A helical tyrosine stands out in the binding site of the target, a zeta toxin domain-containing protein, where residues from two helices of an 83-residue minibinder gather around it. All structures and outcomes described here are computed predictions, not laboratory measurements.

Target sequence: MPQLNIIVGGNGSGKTTFYYRYLSQYNLPFLNADEYAKKAWPDAPEKHSYEAAKEVEKLRQQLLASHQSFCFETVFSHPSKVDFIADAKARNFNINLYVIHIDSSPETNIARVNNRIHQGGHSVPEQKISERIPRMLNHVKLAIPLCDTISFYDNTDEKETHKCVAILQGNQIKTFRDVPQWVKSIIGEQK

Starting binder: MIKFNKNMTKEERKKIAEEVLKELEKNGLDVDKDFVEFAVEFLAASPEDKEDALLLVLKFTDTEDLKTFKALDVIYEYVKKLM

Folding the sequences together gives this model.
Amino acid sequence: MPQLNIIVGGNGSGKTTFYYRYLSQYNLPFLNADEYAKKAWPDAPEKHSYEAAKEVEKLRQQLLASHQSFCFETVFSHPSKVDFIADAKARNFNINLYVIHIDSSPETNIARVNNRIHQGGHSVPEQKISERIPRMLNHVKLAIPLCDTISFYDNTDEKETHKCVAILQGNQIKTFRDVPQWVKSIIGEQK
Amino acid sequence: MIKFNKNMTKEERKKIAEEVLKELEKNGLDVDKDFVEFAVEFLAASPEDKEDALLLVLKFTDTEDLKTFKALDVIYEYVKKLM
């Protein structure tokens, strides 16, 4: 049964670090646009970021269609990512979801994004930006019946990085002390 | 001829987005209207570099799928003709 490992979380949540620390040992293809750009265009990877993202998506679809195991990361804030998991499930992949989250104020993220956009002279709809993390967390909840394993990592504390706080596997829910509210909101209160 | 830049009115941007939707339909791409309006509005304000502009649209919308990449290429080529 081919393995699909998906690392989800907001930008800067620690997804790439998680891959290299915990998943790289399995030597599965890791589909990451930044890494693809560095390999394909070593002299100027930043000038090829859009093309790299496009090629990585093509590779994801090819691996899915050929039933080959792989790993990728995503913010997971668009419903097409849940649809991708449903397609992989229908193709008999074993699906492992790794949720990485820094529990911080979404208003701070809006301010940083608006400052970058104002350098270009226009605004991005603040509602779309402020809703990305809630959408990501809601999509994780929707993905629960589609995944074989979901594990939750709180990365808020710089002194205790990638703290595993819960694991869902089959019908079993394993929680650890100090389960944060963002996890309780997804899996329900555990007593 | 509508001049595509940050000084366009909101109504001019919506009209361009409607024309882009027709072009996408001709290419067999069924794309969300709100996404097209966002992409058109963002490209009007964005850096001149195609790679930077399109990457920012992807990052803000989190829509990395094959249909979206095809749609963005069509949108950019249409908008480029108006610049």

Each mutant is made from, and compared with, the reference, meaning the best design so far. The starting binder is the first reference.

## R13Q

Binder Arg13, in helix 1, has no steady contact with the target. Looking at R13Q, the predicted binding verdict is neutral, and the reference stays. Gln13 has no steady partner either, which probably explains why losing the charge matters little. Elsewhere, binder Asp65 gains a hydrogen bond to target Ser80.

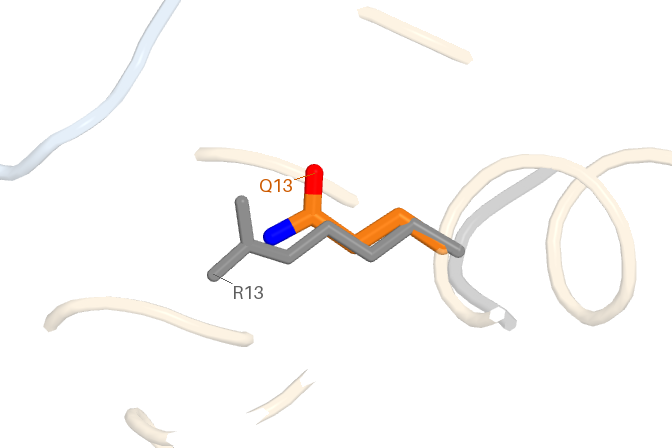
R13Q, with the old binder laid onto the new pose, the old side chain gray and the new one orange; target residues, blue in close-ups, are too distant to appear. Throughout, dashed lines are the polar contacts of just the one model drawn; the text goes by what most predictions agree on, which may be fewer bonds.

## F69D

Binder Phe69, in helix 4, lies against target Tyr50, Ala53, Lys54 and Glu57, and its backbone hydrogen-bonds to Tyr50. Here F69D lowers predicted binding and is dropped. The mutant cannot be placed reliably on the target. A small, charged aspartate probably fails to cover the surface the ring occupied, and may repel target Glu57.

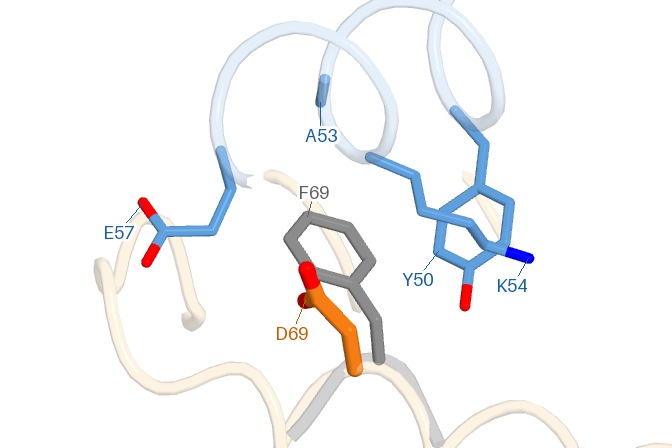
F69D laid onto the earlier design's pose, with target Tyr50, Ala53, Lys54 and Glu57.

## D73V

One turn further along helix 4, binder Asp73 hydrogen-bonds to target Tyr50 and forms a salt bridge with target Lys54. Introducing D73V is expected to lower binding to the target, so Asp73 stays. No dependable bound arrangement emerges. Valine's side chain can make neither polar interaction, which is a likely cause.

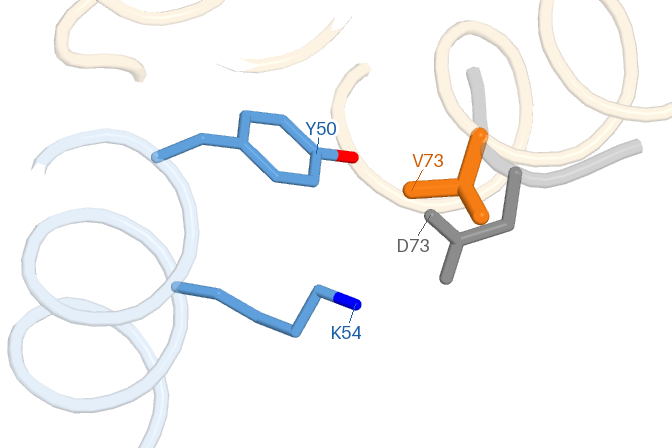
D73V laid onto the earlier design's pose, with target Tyr50 and Lys54.

## D62S

Binder Asp62, in the loop between helices 3 and 4, hydrogen-bonds to the target backbone at Phe76, Ser77 and His78. It also bonds to the target's Ser77 side chain and pairs with its Lys81. Carrying D62S, the binder is predicted to bind worse than the reference, and the mutation is discarded. Its position on the target is uncertain. Serine can hydrogen-bond, but one short, neutral hydroxyl probably cannot replace a carboxylate with so many partners.

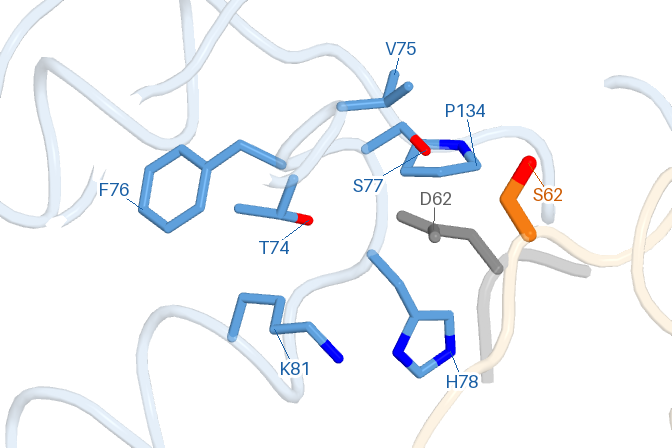
D62S beside target Phe76, Ser77, His78, Lys81 and nearby residues.

## D73E

This mutation lengthens binder Asp73, the partner of target Tyr50 and Lys54, by one methylene. The D73E mutant is set against the reference, and its modelled binding is found to be inferior. It yields no trustworthy complex and is not kept. Since valine and glutamate both lose, the position seems to need aspartate's short reach as well as its charge.

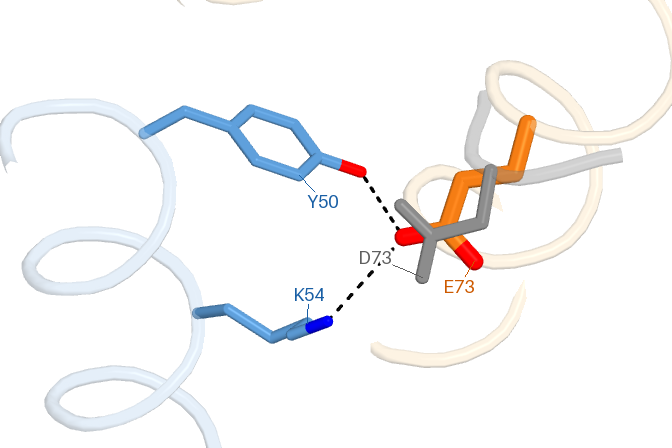
D73E beside target Tyr50 and Lys54.

## A45T

Binder Ala45, in helix 2, rests against target His122. Should A45T be adopted, the target is predicted to be held about as tightly, so the reference is unchanged. Thr45 touches target Gly121 as well as His122. Meanwhile, binder Glu51 loses its packing against target Tyr50, and binder Asp62 its salt bridge to target Lys81. There appears to be room for threonine, with gains and losses perhaps cancelling.

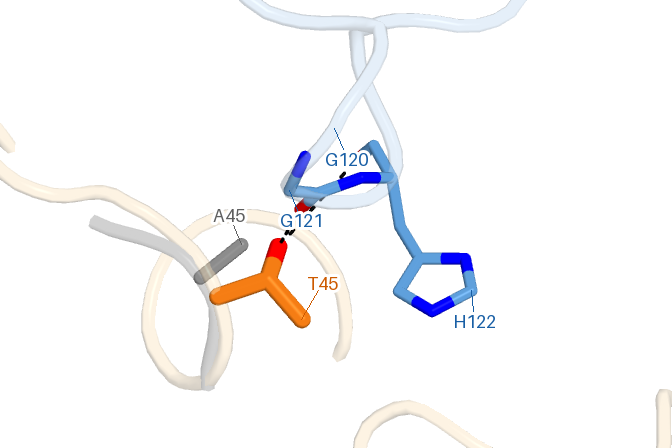
A45T beside target Gly120, Gly121 and His122.

## D62L

Leucine now replaces binder Asp62, the partner of the target's Phe76–His78 loop segment and Lys81. Looking at D62L, the computed binding verdict is unfavorable, and Asp62 remains. The complex is too uncertain for new contacts to be read. Leucine branches like aspartate but is nonpolar. Together with the serine result, this suggests that the target loop needs the carboxylate itself.

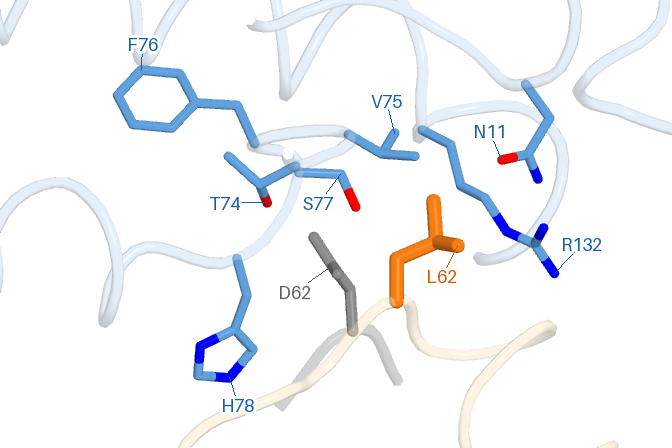
D62L among target Asn11, Thr74 through His78, and Arg132.

## L55G

Binder Leu55, in helix 3, leans on target Ser49. Here L55G raises predicted binding, and the mutant becomes the reference. Gly55 only grazes target Ser49 and Tyr50, but its neighbors engage: binder Lys50 settles against target Tyr50, and binder Glu51 gains hydrogen bonding with target Ser49. Binder Leu66 loses touch with target Lys58. Glycine usually destabilizes a helix, so the benefit may come from removing bulk that kept helix 3 from seating closely.

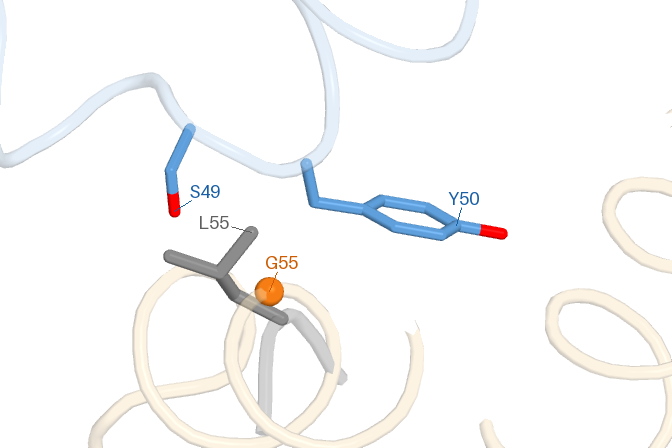
L55G beside target Ser49 and Tyr50.

## L66T

In this reference, binder Leu66 in helix 4 sits against target Glu57 and Gln61. Introducing L66T is predicted to raise binding to the target greatly, making L55G+L66T the reference. Thr66 hydrogen-bonds to target Glu57 through both its side chain and its backbone. Binder Asp62 gains packing against target Ser77, while binder Asp65 loses its bond to target Ser80. The likely reason for the gain is that a target carboxylate now faces hydrogen-bond donors in place of a greasy side chain.

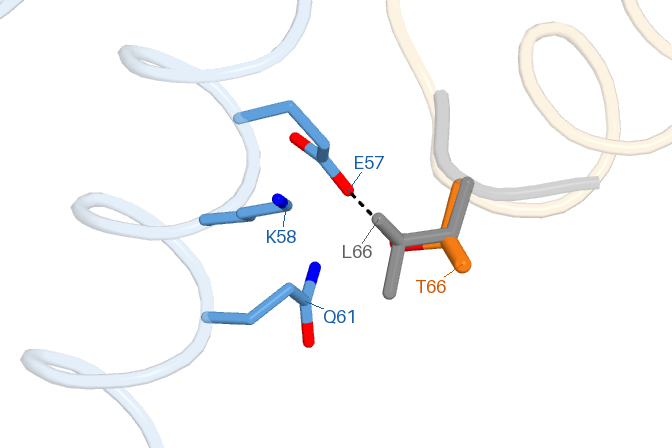
L66T beside target Glu57, Lys58 and Gln61.

## T63I

Binder Thr63, in the loop before helix 4, contacts target His78. Carrying T63I, the binder is expected to bind better than the reference, and L55G+T63I+L66T takes over that role. Ile63 meets the same histidine, and its larger nonpolar side chain may cover the ring better. The only new neighbor pair, binder Lys59 near target Arg112, has like charges, so the contacts alone do not explain the gain.

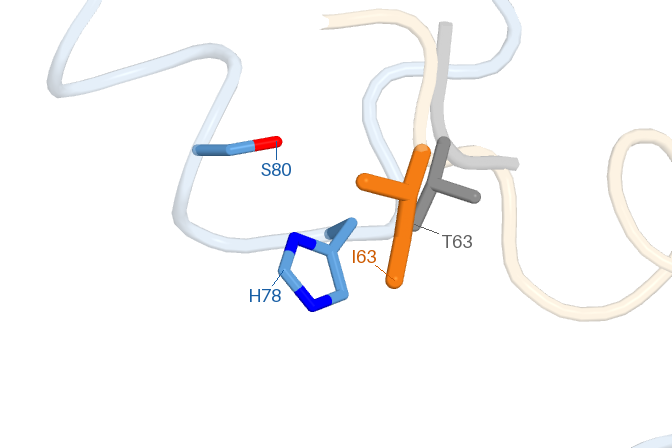
T63I beside target His78 and Ser80.

## E51K

Binder Glu51, in helix 3, nestles against target Lys47, His48 and Tyr50 and hydrogen-bonds to the target backbone from Ser49 to Glu51. This puts it near the negative charge of the target's own Glu51. Set against the reference, the E51K mutant shows inferior predicted binding and is dropped.

Lys51 only brushes target Tyr50 and Glu51. Binder Lys50 leaves target Tyr50 and binder Phe42 leaves target Val113 and Ile117, although binder Phe38 picks up target Pro125. Accepting hydrogen bonds from the backbone, which a lysine side chain cannot do, appears to matter more than relieving the charge repulsion.

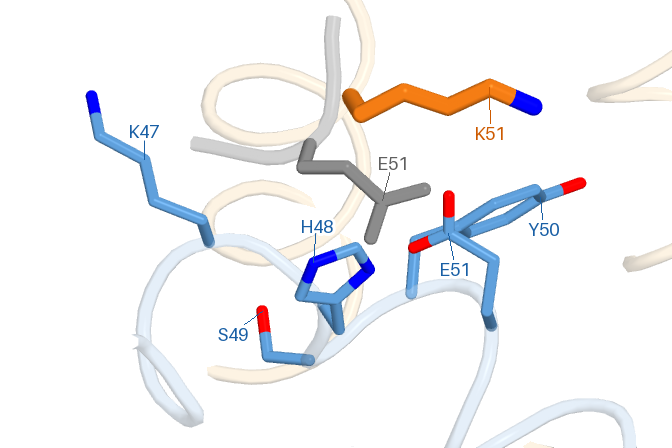
E51K beside target Lys47, His48, Ser49, Tyr50 and Glu51.

## T61I

Binder Thr61, at the end of helix 3, makes only glancing contact with target His78. Should T61I be adopted, the target is expected to be held more weakly, so Thr61 stays. Ile61 likewise hardly reaches His78. Binder Thr66 loses its hydrogen bonds to target Glu57, while binder Asp34 gains a salt bridge to target Lys128 and binder Asp73 gains packing against target Tyr50. The harm may be indirect, with isoleucine shifting the adjoining loop and the start of helix 4.

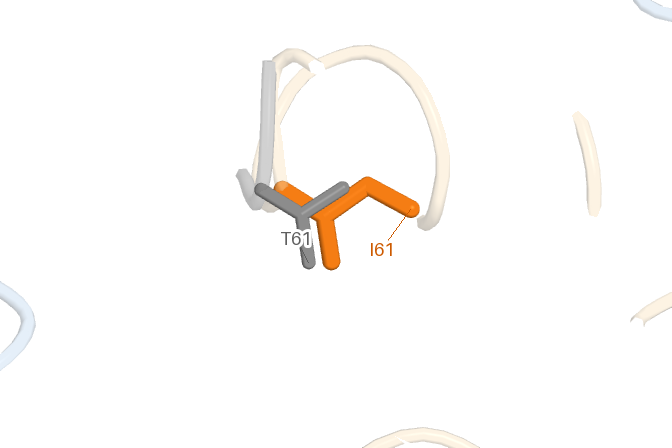
T61I, with no target residue near enough to be drawn.

## F69W

This mutation enlarges the ring of binder Phe69, which lies on target Tyr50, Ala53, Lys54 and Glu57. Looking at F69W, the predicted binding verdict is strongly unfavorable, and Phe69 is retained. No reliable binding position is found. Tryptophan is probably too large for the space. With aspartate also losing, the site seems to want a nonpolar group of about phenylalanine's size.

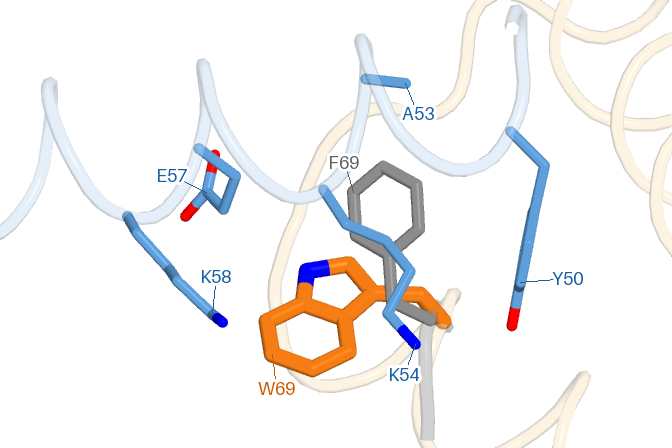
F69W beside target Tyr50, Ala53, Lys54, Glu57 and Lys58.

## F42H

In the reference, binder Phe42 in helix 2 touches target Val113 and Ile117. Here F42H keeps modelled binding roughly steady and is not carried forward. His42 has no lasting target contact. Binder Arg13 also loses the contacts it has by now formed with target His122, and binder Asp52 loses a salt bridge to target Arg116. That these losses cost so little suggests this flank contributes only modestly.

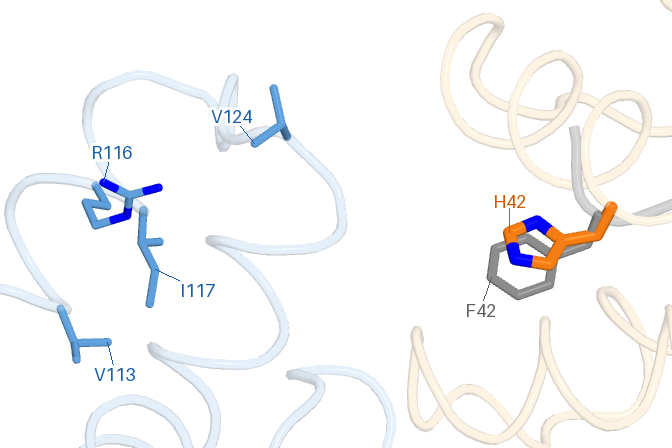
F42H beside target Val113, Arg116, Ile117 and Val124.

## L56D

Binder Leu56, in helix 3, lies against target Arg116. Introducing L56D is predicted to leave binding about the same, and the reference stands. Asp56 forms salt bridges with target Arg112 and Arg116, while binder Phe60 loses contact with target Ile129. The new ion pairs may only repay the lost packing and the cost of stripping water from the charges.

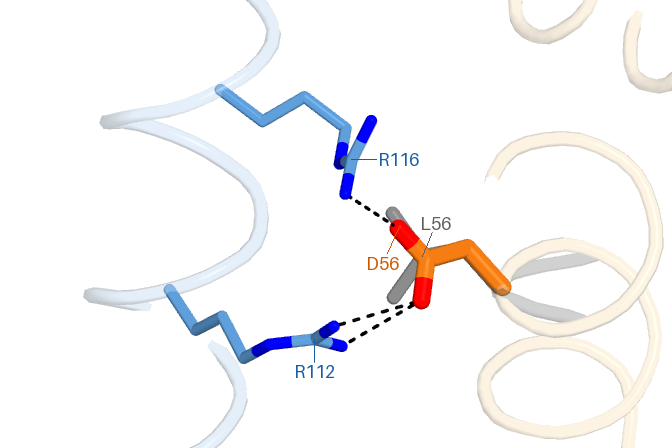
L56D beside target Arg112 and Arg116.

## What the target wants

The best design overall is L55G+T63I+L66T. It is predicted to bind far better than the starting binder, and its interface is modelled with confidence.

Final binder: MIKFNKNMTKEERKKIAEEVLKELEKNGLDVDKDFVEFAVEFLAASPEDKEDALGLVLKFTDIEDTKTFKALDVIYEYVKKLM

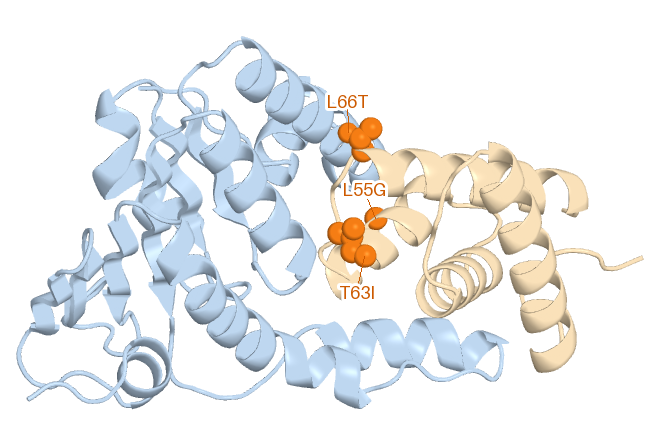
The whole final complex, with the target pale blue, the binder pale orange and the side chains that differ from the start as orange spheres.

The predictions favor a binder that fits closely along the target helix carrying Tyr50 and grips the target's Phe76–His78 loop segment. Along the helix, the binder does best with phenylalanine at 69, the short carboxylate of Asp73, and Glu51 to accept hydrogen bonds from the target backbone. Glycine is favored over leucine at binder position 55, and threonine at 66 supplies a hydroxyl for target Glu57. At the loop, the preferred binder residues are Asp62 for its polar network and nonpolar Ile63 against target His78, with Thr61 kept beside them.

The predictions argue against removing the binder's carboxylates at 51, 62 or 73, lengthening the one at 73, putting aspartate or tryptophan at 69, or putting isoleucine at 61. The mutations tried at binder positions 13, 42, 45 and 56 leave predicted binding about level, even where they add salt bridges.